Client: My target is Piso0_000653, a protein from the yeast family Debaryomycetaceae: MKVKFVSIISRDDKPLYIQAFDLDQAEFNDPKNANKFLQYNFLSHMALDILASPISLQIREQQDSTEDNEGVILLFIQEGVTVYGYETSTALKLVIGLGRDDEESRKQENDDKSGNTGNIKAERDGVKRIKDIFMQIHKCYIKAICNPFSNFDDENQGSEEMLQNERFDHNIKRIVNEWNAR

My starting design is a 63-residue minibinder: HMSKKEEKKAAKKILRYLDEMLPITKSKSKKYFIKAAKKILKKFPNEDIIKSTKKIINYFLNQ

Computed backbone of the complex, before any changes:
């Protein structure tokens, strides 16, 4: 499983950041990459619809009986992308889309058939891995908005303009690339 | 399969619809999508992007 996209949405449901990590890195826009980015924008909107709904609160309440999966919600699976959400205590919404290439899918299918999906340790390690990337993205966000040299102003732009810069994007890309390499 | 002429015609129709939607849309997330879709569709008015945009518009209308 590899991260395909990351999205960050404010507490007032404003999109702050979206980036895709399975696009051609040849530094030119093409229609296939543009279409993927459009689709990831839509998946992020669908994720917001669920995270802002009463259903997400019920799911989180059921999860709070276990320490290991605090706040991480599997939202849906669509078009080969598994979408997870995480809402922080300040109502910031984090969204990641996970997917596989063909070779990963073939190898994992064999492991799943062998019954490894019932292994409690492997399941807990999978959940911890997903929570870890949410925590790293959240820390990256906090560093960006708490920078004392930033002009953070809710009336004009707030943290949204701070997240539309190459430094923040580079840091998210680093987090995702390290996670995808593991 | 759409021809390039059919693609241009369909893209223009969708762009006009998105222009009419934008000022009456209250949701910040929907506004963001409309703006992104307009930018992409102006640059790449091809069948795949037209189909994706129509599908999402239909989702918005059925909420």
């Amino acid at each position: 499983m590899k991260v395909k996209f990351v999205s960050i949405i404010s507490r007032d449901d404003k999109p702050l950041y979206i980036q895709a990590f399975d696009l051609d890195q040849a530094e030119f826009n093409d229609p296939k990459n543009a279409n993927k980015f459009l689709q990831y924008n839509f998946l992020s909107h669908m994720a917001l619809d669920i995270l802002a709904s009463p259903i997400s609160l019920q799911i989180r309440e059921q999860q709070d009986s276990t320490e290991d999966n605090e706040g991480v919600i599997l939202l849906f699976i669509q078009e080969g992308v598994t979408v997870y959400g995480y809402e922080t205590s300040t109502a910031l919404k984090l969204v990641i889309g996970l997917g596989r290439d063909d070779e990963e899918s073939r190898k994992q299918e064999n492991d799943d058939k062998s019954g490894n999906t019932g292994n409690i340790k492997a399941e807990r390690d999978g959940v911890k891995r997903i929570k870890d990337i949410f925590m790293q993205i959240h820390k990256c966000y906090i560093k960006a908005i708490c920078n004392p040299f930033s002009n953070f102003d809710d009336e004009n732009q707030g943290s949204e303009e701070m997240l539309q810069n190459e430094r923040f994007d580079h840091n998210i890309k680093r987090i995702v690339n390290e996670w995808n390499a593991r | 399969h759409m021809s390039k002429k059919e693609e241009k015609k369909a893209a223009k129709k969708i762009l006009r619809y998105l222009d009419e939607m934008l000022p009456i849309t209250k949701s910040k997330s929907k506004k963001y999508f409309i703006k992104a879709a307009k930018k992409i569709l102006k640059k790449f008015p091809n069948e795949d992007i037209i189909k994706s945009t129509k599908k999402i518009i239909n989702y918005f209308l059925n909420q």

How does it sit?

Consultant: Every structure and binding outcome here is computed, not measured. The binder's second and third helices lie against a mostly helical surface, covering the target's Pro31, Ala34, Leu38, Phe42 and His45. Around that patch, binder Lys28 and Lys55 form salt bridges with target Asp12 and Glu79, while binder Tyr59 and Gln63 hydrogen-bond to target Asp49.

Client: Is Phe44Met with Asp48Ser an upgrade?

Consultant: No, a predicted downgrade. In the loop between those helices, methionine keeps phenylalanine's contacts with target Asn29, Asp30, Pro31 and Ala34. Position 48, on the third helix, stays marginal. Binder Ser29 gains contacts, but Lys28 loses its salt bridge and Ile40 leaves target Ala34. A flexible chain may brace the loop less well than a ring, though neither substitution is isolated.

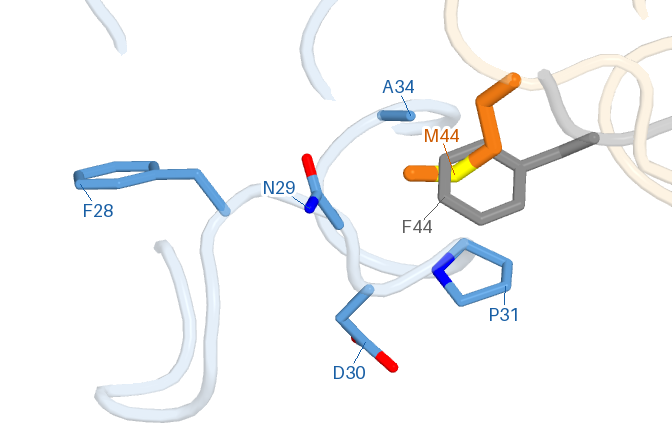
Phe44Met near target Phe28, Asn29, Asp30, Pro31 and Ala34, with the old side chain gray, the new one orange and target residues blue. Dashes in these pictures mark polar contacts in a single prediction; the text goes by what most predictions agree on, which may be fewer bonds.

Client: Does the variant with Lys28Phe and Ile49Trp bind more tightly?

Consultant: No, it is predicted to bind far less tightly, and its placement is too uncertain to read new contacts. On the second helix, phenylalanine cannot replace lysine's salt bridge to target Asp12. On the third, tryptophan may be too bulky where isoleucine meets target Pro31 and Asn35. Either could be responsible.

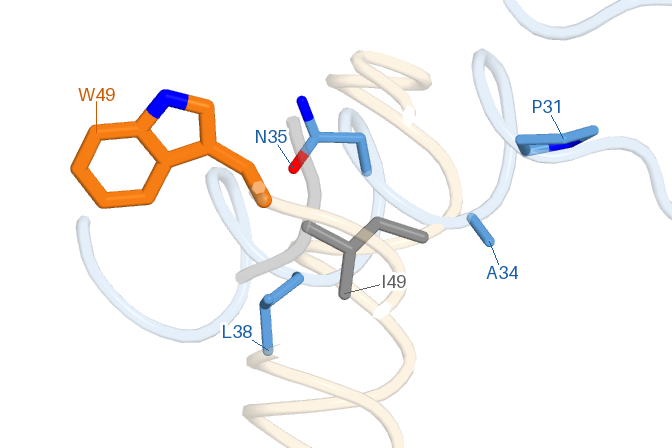
Ile49Trp laid onto the earlier design's pose, near target Pro31, Ala34, Asn35 and Leu38.

Client: Weaker or stronger with Ala36Leu?

Consultant: Much stronger, by prediction. This second-helix alanine has no consistent partner, whereas leucine reaches the target's Phe28, Phe37, Leu38 and Asn41. It probably fills an empty, largely hydrophobic space. Binder Lys39 and Lys43 also pick up contacts with target Phe28. This becomes the best design so far.

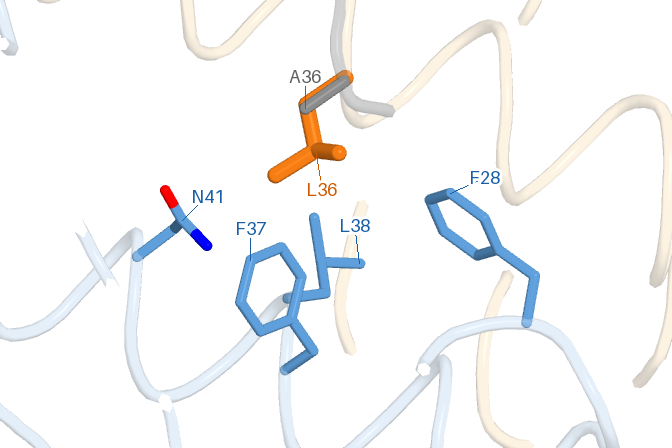
Ala36Leu among target Phe28, Phe37, Leu38 and Asn41.

Client: Is binding lost if I add Ser29Asp and Lys39Gly?

Consultant: Yes, predicted binding declines sharply. Both sit on the second helix. Aspartate keeps serine's contacts with target Pro15 and His45 and adds Leu48, but glycine gives up target Phe28, and binder Leu36 loses Phe28 and Leu38. Glycine may loosen the helix, or the new charge may sit badly near target Asp49.

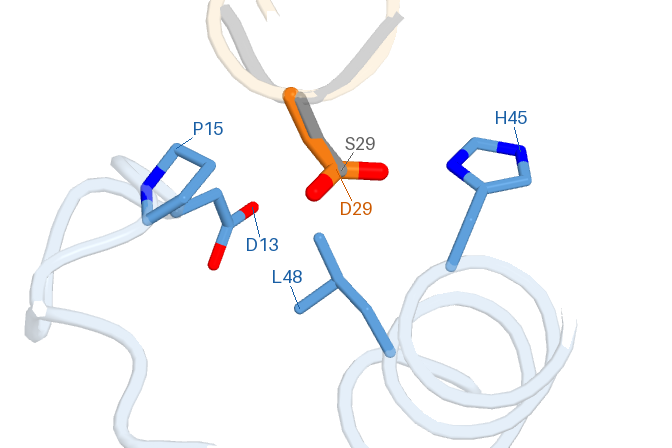
Ser29Asp beside target Asp13, Pro15, His45 and Leu48.

Client: Is Asn46Thr with Ile56Val an upgrade?

Consultant: Yes, a predicted upgrade. Loop position 46 only grazes target Pro31, before and after. On the third helix, the shorter valine keeps isoleucine's contact with target Phe42 but drops Leu38. The contacts don't explain the gain, and neither substitution can take sole credit. Both join Leu36 in the best design so far.

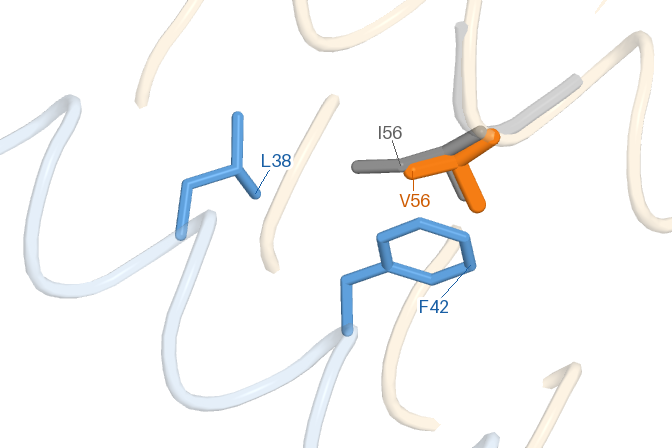
Ile56Val next to target Leu38 and Phe42.

Client: Does the Ala37Ser variant bind more tightly than that?

Consultant: No, less tightly in the prediction. Either residue just brushes target Leu38 from the second helix, and binder Ser29 even gains a backbone hydrogen bond with target Asp13. Serine favors helices less than alanine and brings a hydroxyl near a hydrophobic side chain, which may explain the cost.

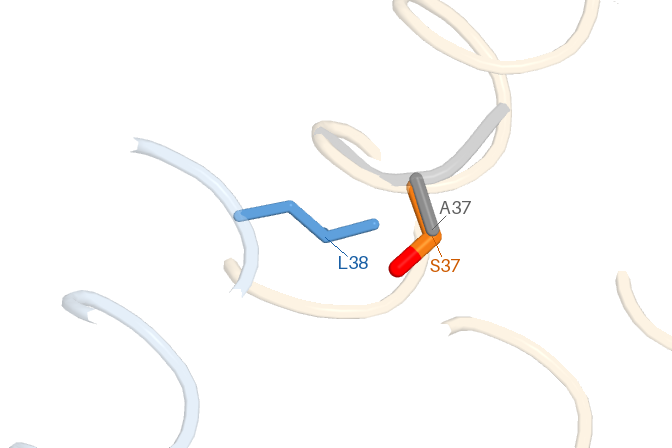
Ala37Ser beside target Leu38.

Client: Weaker or stronger with Lys55Glu?

Consultant: Neither; predicted binding is about the same. This third-helix substitution replaces the salt bridge to target Glu79 with two neighboring negative charges. The bridge apparently contributes little, perhaps because water screens charges at the interface's edge. Lys55 stays.

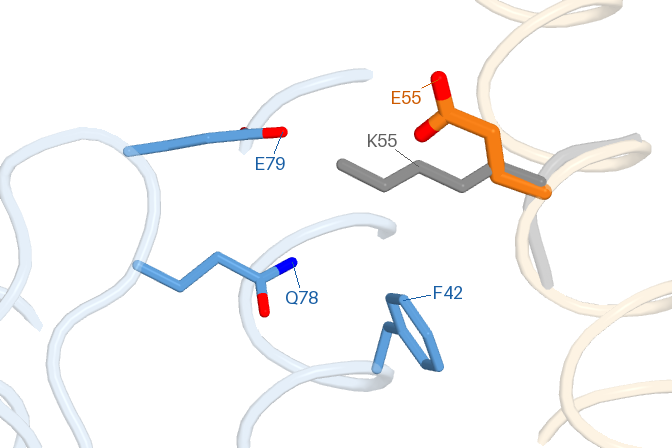
Lys55Glu near target Phe42, Gln78 and Glu79.

Client: Is binding lost with Ile40Val and Tyr59Lys?

Consultant: Yes, it is predicted to decline. On the second helix, valine keeps target Ala34 and trades Leu38 for Phe28. On the third, tyrosine lies against target Phe42, His45 and Met46 and hydrogen-bonds to Asp49, whereas lysine retains only Phe42. Losing the ring and its hydroxyl is a plausible cause, though valine may contribute.

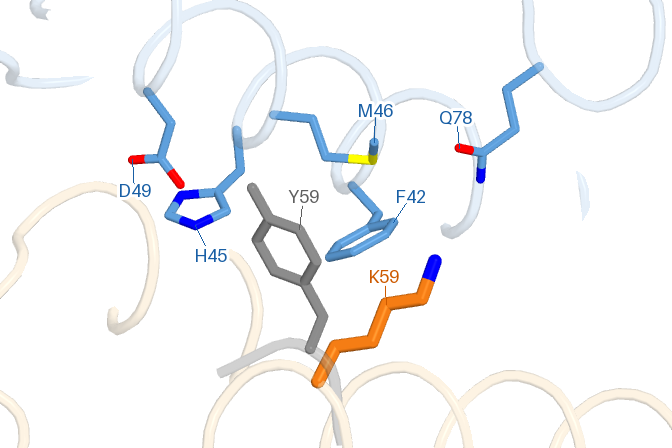
Tyr59Lys near target Phe42, His45, Met46, Asp49 and Gln78.

Client: Is Lys28Pro an upgrade?

Consultant: No, more of a sidegrade in the prediction, so it isn't kept. The salt bridge to target Asp12 disappears, but proline still touches target Lys14 and adds Asp13. Proline is often tolerated near the start of a helix, as here, and the bridge seems dispensable.

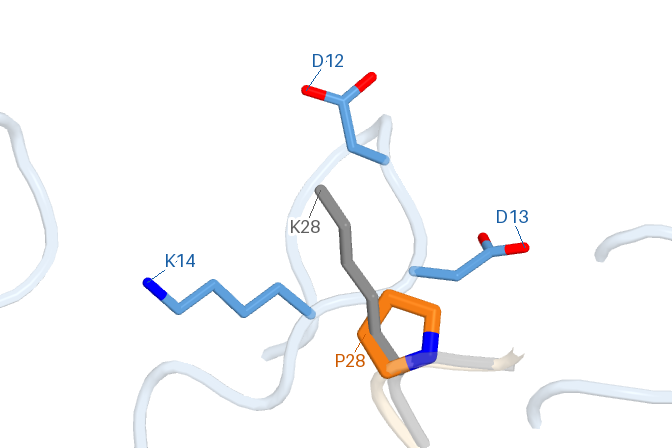
Lys28Pro beside target Asp12, Asp13 and Lys14.

Client: Does the Ala10Thr variant bind more tightly?

Consultant: No, it is expected to bind about as tightly. Position 10 is on the first helix, where neither residue makes lasting contact with the target. Ala10 stays.

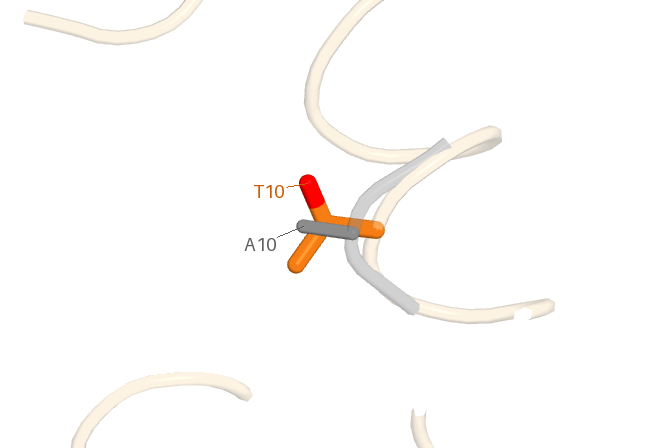
Ala10Thr, with no target residue close enough to draw.

Client: Weaker or stronger with Tyr32Gln and Ile49Ala?

Consultant: Weaker, as modeled. On the second helix, glutamine still meets target Pro15, as tyrosine does. On the third, alanine loses isoleucine's snug fit against target Pro31 and Asn35, only skimming Asn35 and Leu38. Both substitutions remove nonpolar surface, so they may share the cost.

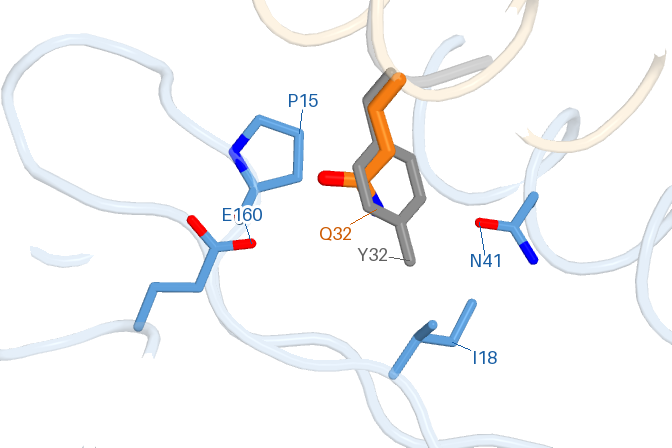
Tyr32Gln near target Pro15, Ile18, Asn41 and Glu160.

Client: Is binding lost with Tyr59Arg and Gln63Ile?

Consultant: Yes, the predicted decline is large. Arginine keeps only target Phe42, giving up His45, Met46 and the hydrogen bond to Asp49. At the binder's tip, isoleucine loses glutamine's hydrogen bond to that same aspartate. As with lysine at 59, no salt bridge forms, which suggests that a nearby positive charge cannot stand in for well-placed hydrogen bonds and a ring.

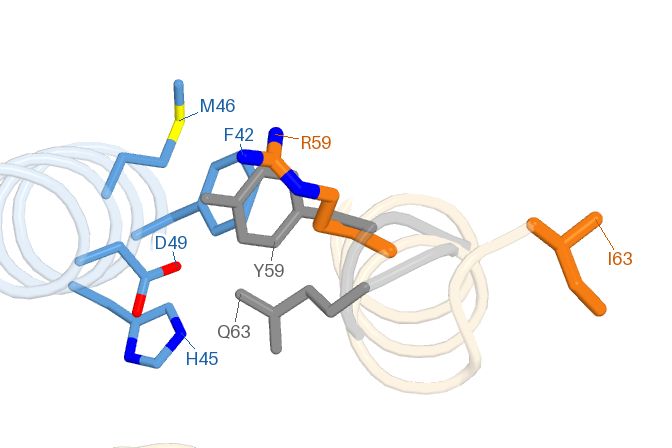
Tyr59Arg and Gln63Ile near target Phe42, His45, Met46 and Asp49.

Client: Is Lys28Leu an upgrade?

Consultant: No, a large predicted downgrade. Leucine holds neither target Asp12 nor Lys14, and the binder shifts: its Ser29 leaves target Pro15 and His45, and its Leu36 leaves target Leu38. Since proline is tolerated, the missing salt bridge alone can't explain this. A larger hydrophobic side chain may suit this charged loop poorly, which would also fit the phenylalanine variant.

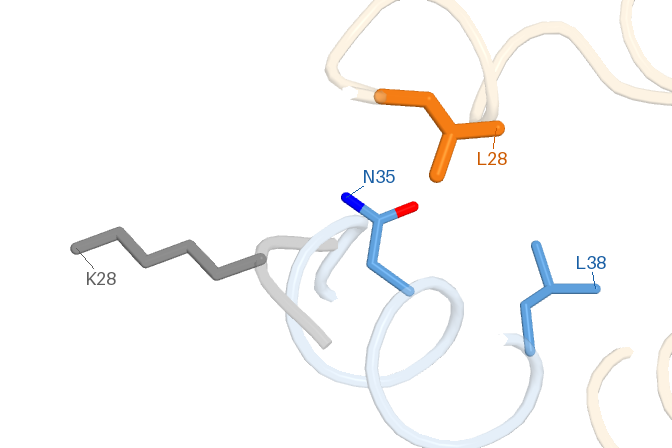
Lys28Leu, with the old binder laid onto the variant's pose and target Asn35 and Leu38 drawn.

Client: Does the variant with Ala37Ser and Asp48Leu bind more tightly?

Consultant: No, far less tightly, according to the prediction. Serine now hydrogen-bonds to target Asn41. Where aspartate skirts target Asn35, leucine leans against Pro31, and binder Ile49 loses that proline. Ala37Ser alone costs less, so leucine probably adds harm, perhaps by displacing its neighbor.

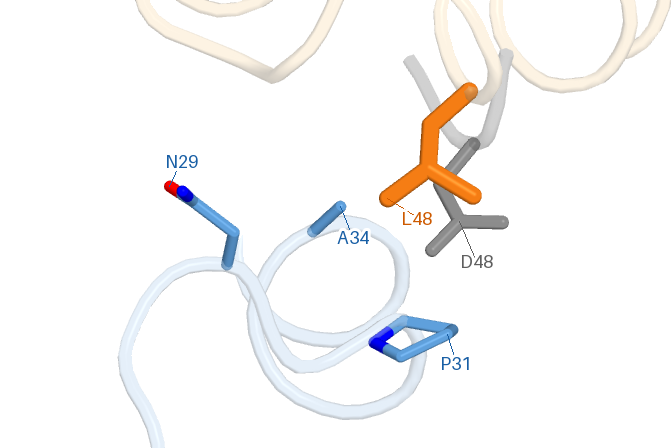
Asp48Leu, with the old binder laid onto the variant's pose, near target Asn29, Pro31 and Ala34.

Client: Weaker or stronger with Lys43Met?

Consultant: Neither, as predicted. At the end of the second helix, lysine hydrogen-bonds to target Asn29 and the backbone of Phe28. Methionine rests against Phe28 instead, while binder Thr46 settles onto target Pro31 and Phe44 leaves Asn29. Nonpolar contact seems to offset the lost bonds. Lys43 stays.

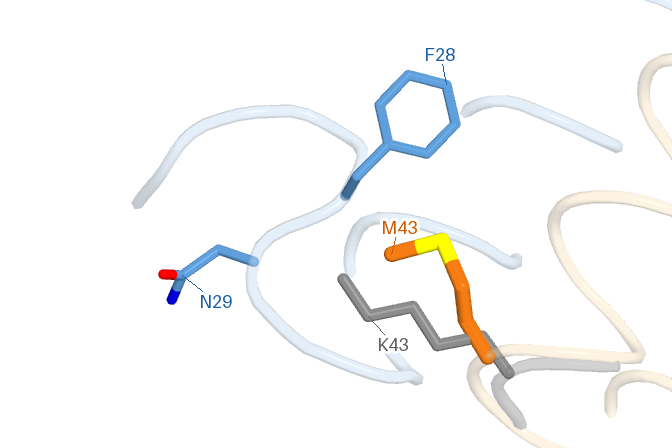
Lys43Met beside target Phe28 and Asn29.

Client: Is binding lost with Phe33Met and Lys55Gly?

Consultant: No, predicted binding is preserved, though not improved. On the second helix, methionine keeps phenylalanine's contacts with target Asn41 and Phe42 but loses Leu38. Glycine drops the salt bridge to target Glu79 and hardly reaches Phe42. Again that bridge looks optional, and methionine seems an adequate hydrophobic replacement in this pairing.

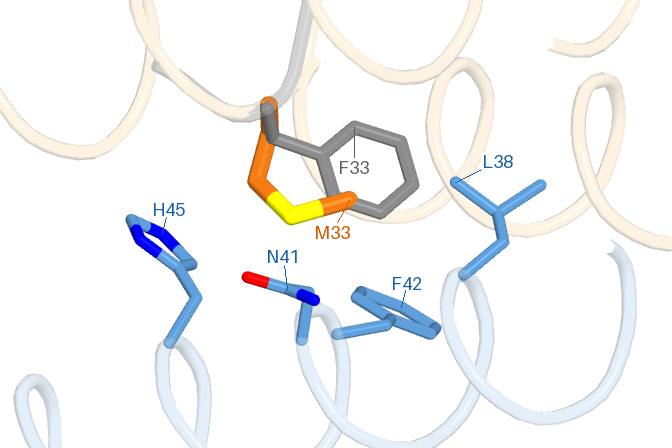
Phe33Met near target Leu38, Asn41, Phe42 and His45.

Client: Which design is best overall?

Consultant: The one carrying Ala36Leu, Asn46Thr and Ile56Val, with a confidently modeled interface and far better predicted binding than the start: HMSKKEEKKAAKKILRYLDEMLPITKSKSKKYFIKLAKKILKKFPTEDIIKSTKKVINYFLNQ

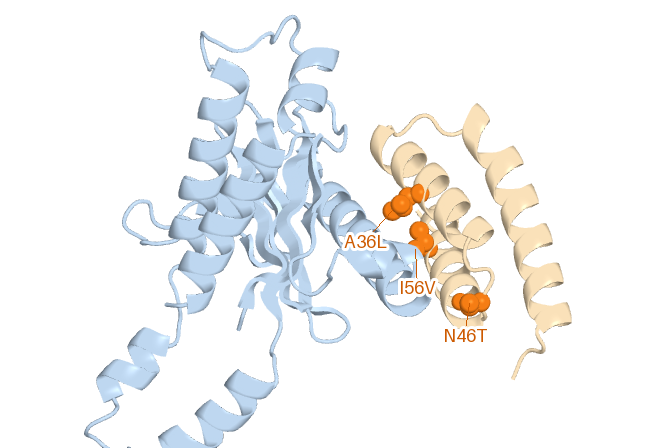
The whole final complex, with the target pale blue, the binder pale orange and side chains that differ from the start as orange spheres.

Client: What does this target want from a binder?

Consultant: The predictions favor hydrophobic coverage of its helical face. The clearest case is leucine at binder position 36, against target Phe37, Leu38 and Asn41. Around it, the favored binder has phenylalanine or perhaps methionine at 33, isoleucine at 40 and 49, aromatic rings at 32 and 44, and valine at 56 together with threonine at 46. Tyr59 and Gln63 hydrogen-bond to target Asp49, and Ser29 to target His45. Much of that evidence comes from paired substitutions, so individual contributions are uncertain.

The binder's charges at 43 and 55 appear negotiable, and 28 accepts lysine or proline. The predictions argue against leucine at 28 and serine at 37. More tentatively, they disfavor phenylalanine at 28, aspartate at 29, glycine at 39, replacing Asp48, a much larger or smaller residue at 49, and trading Tyr59 for a positive charge.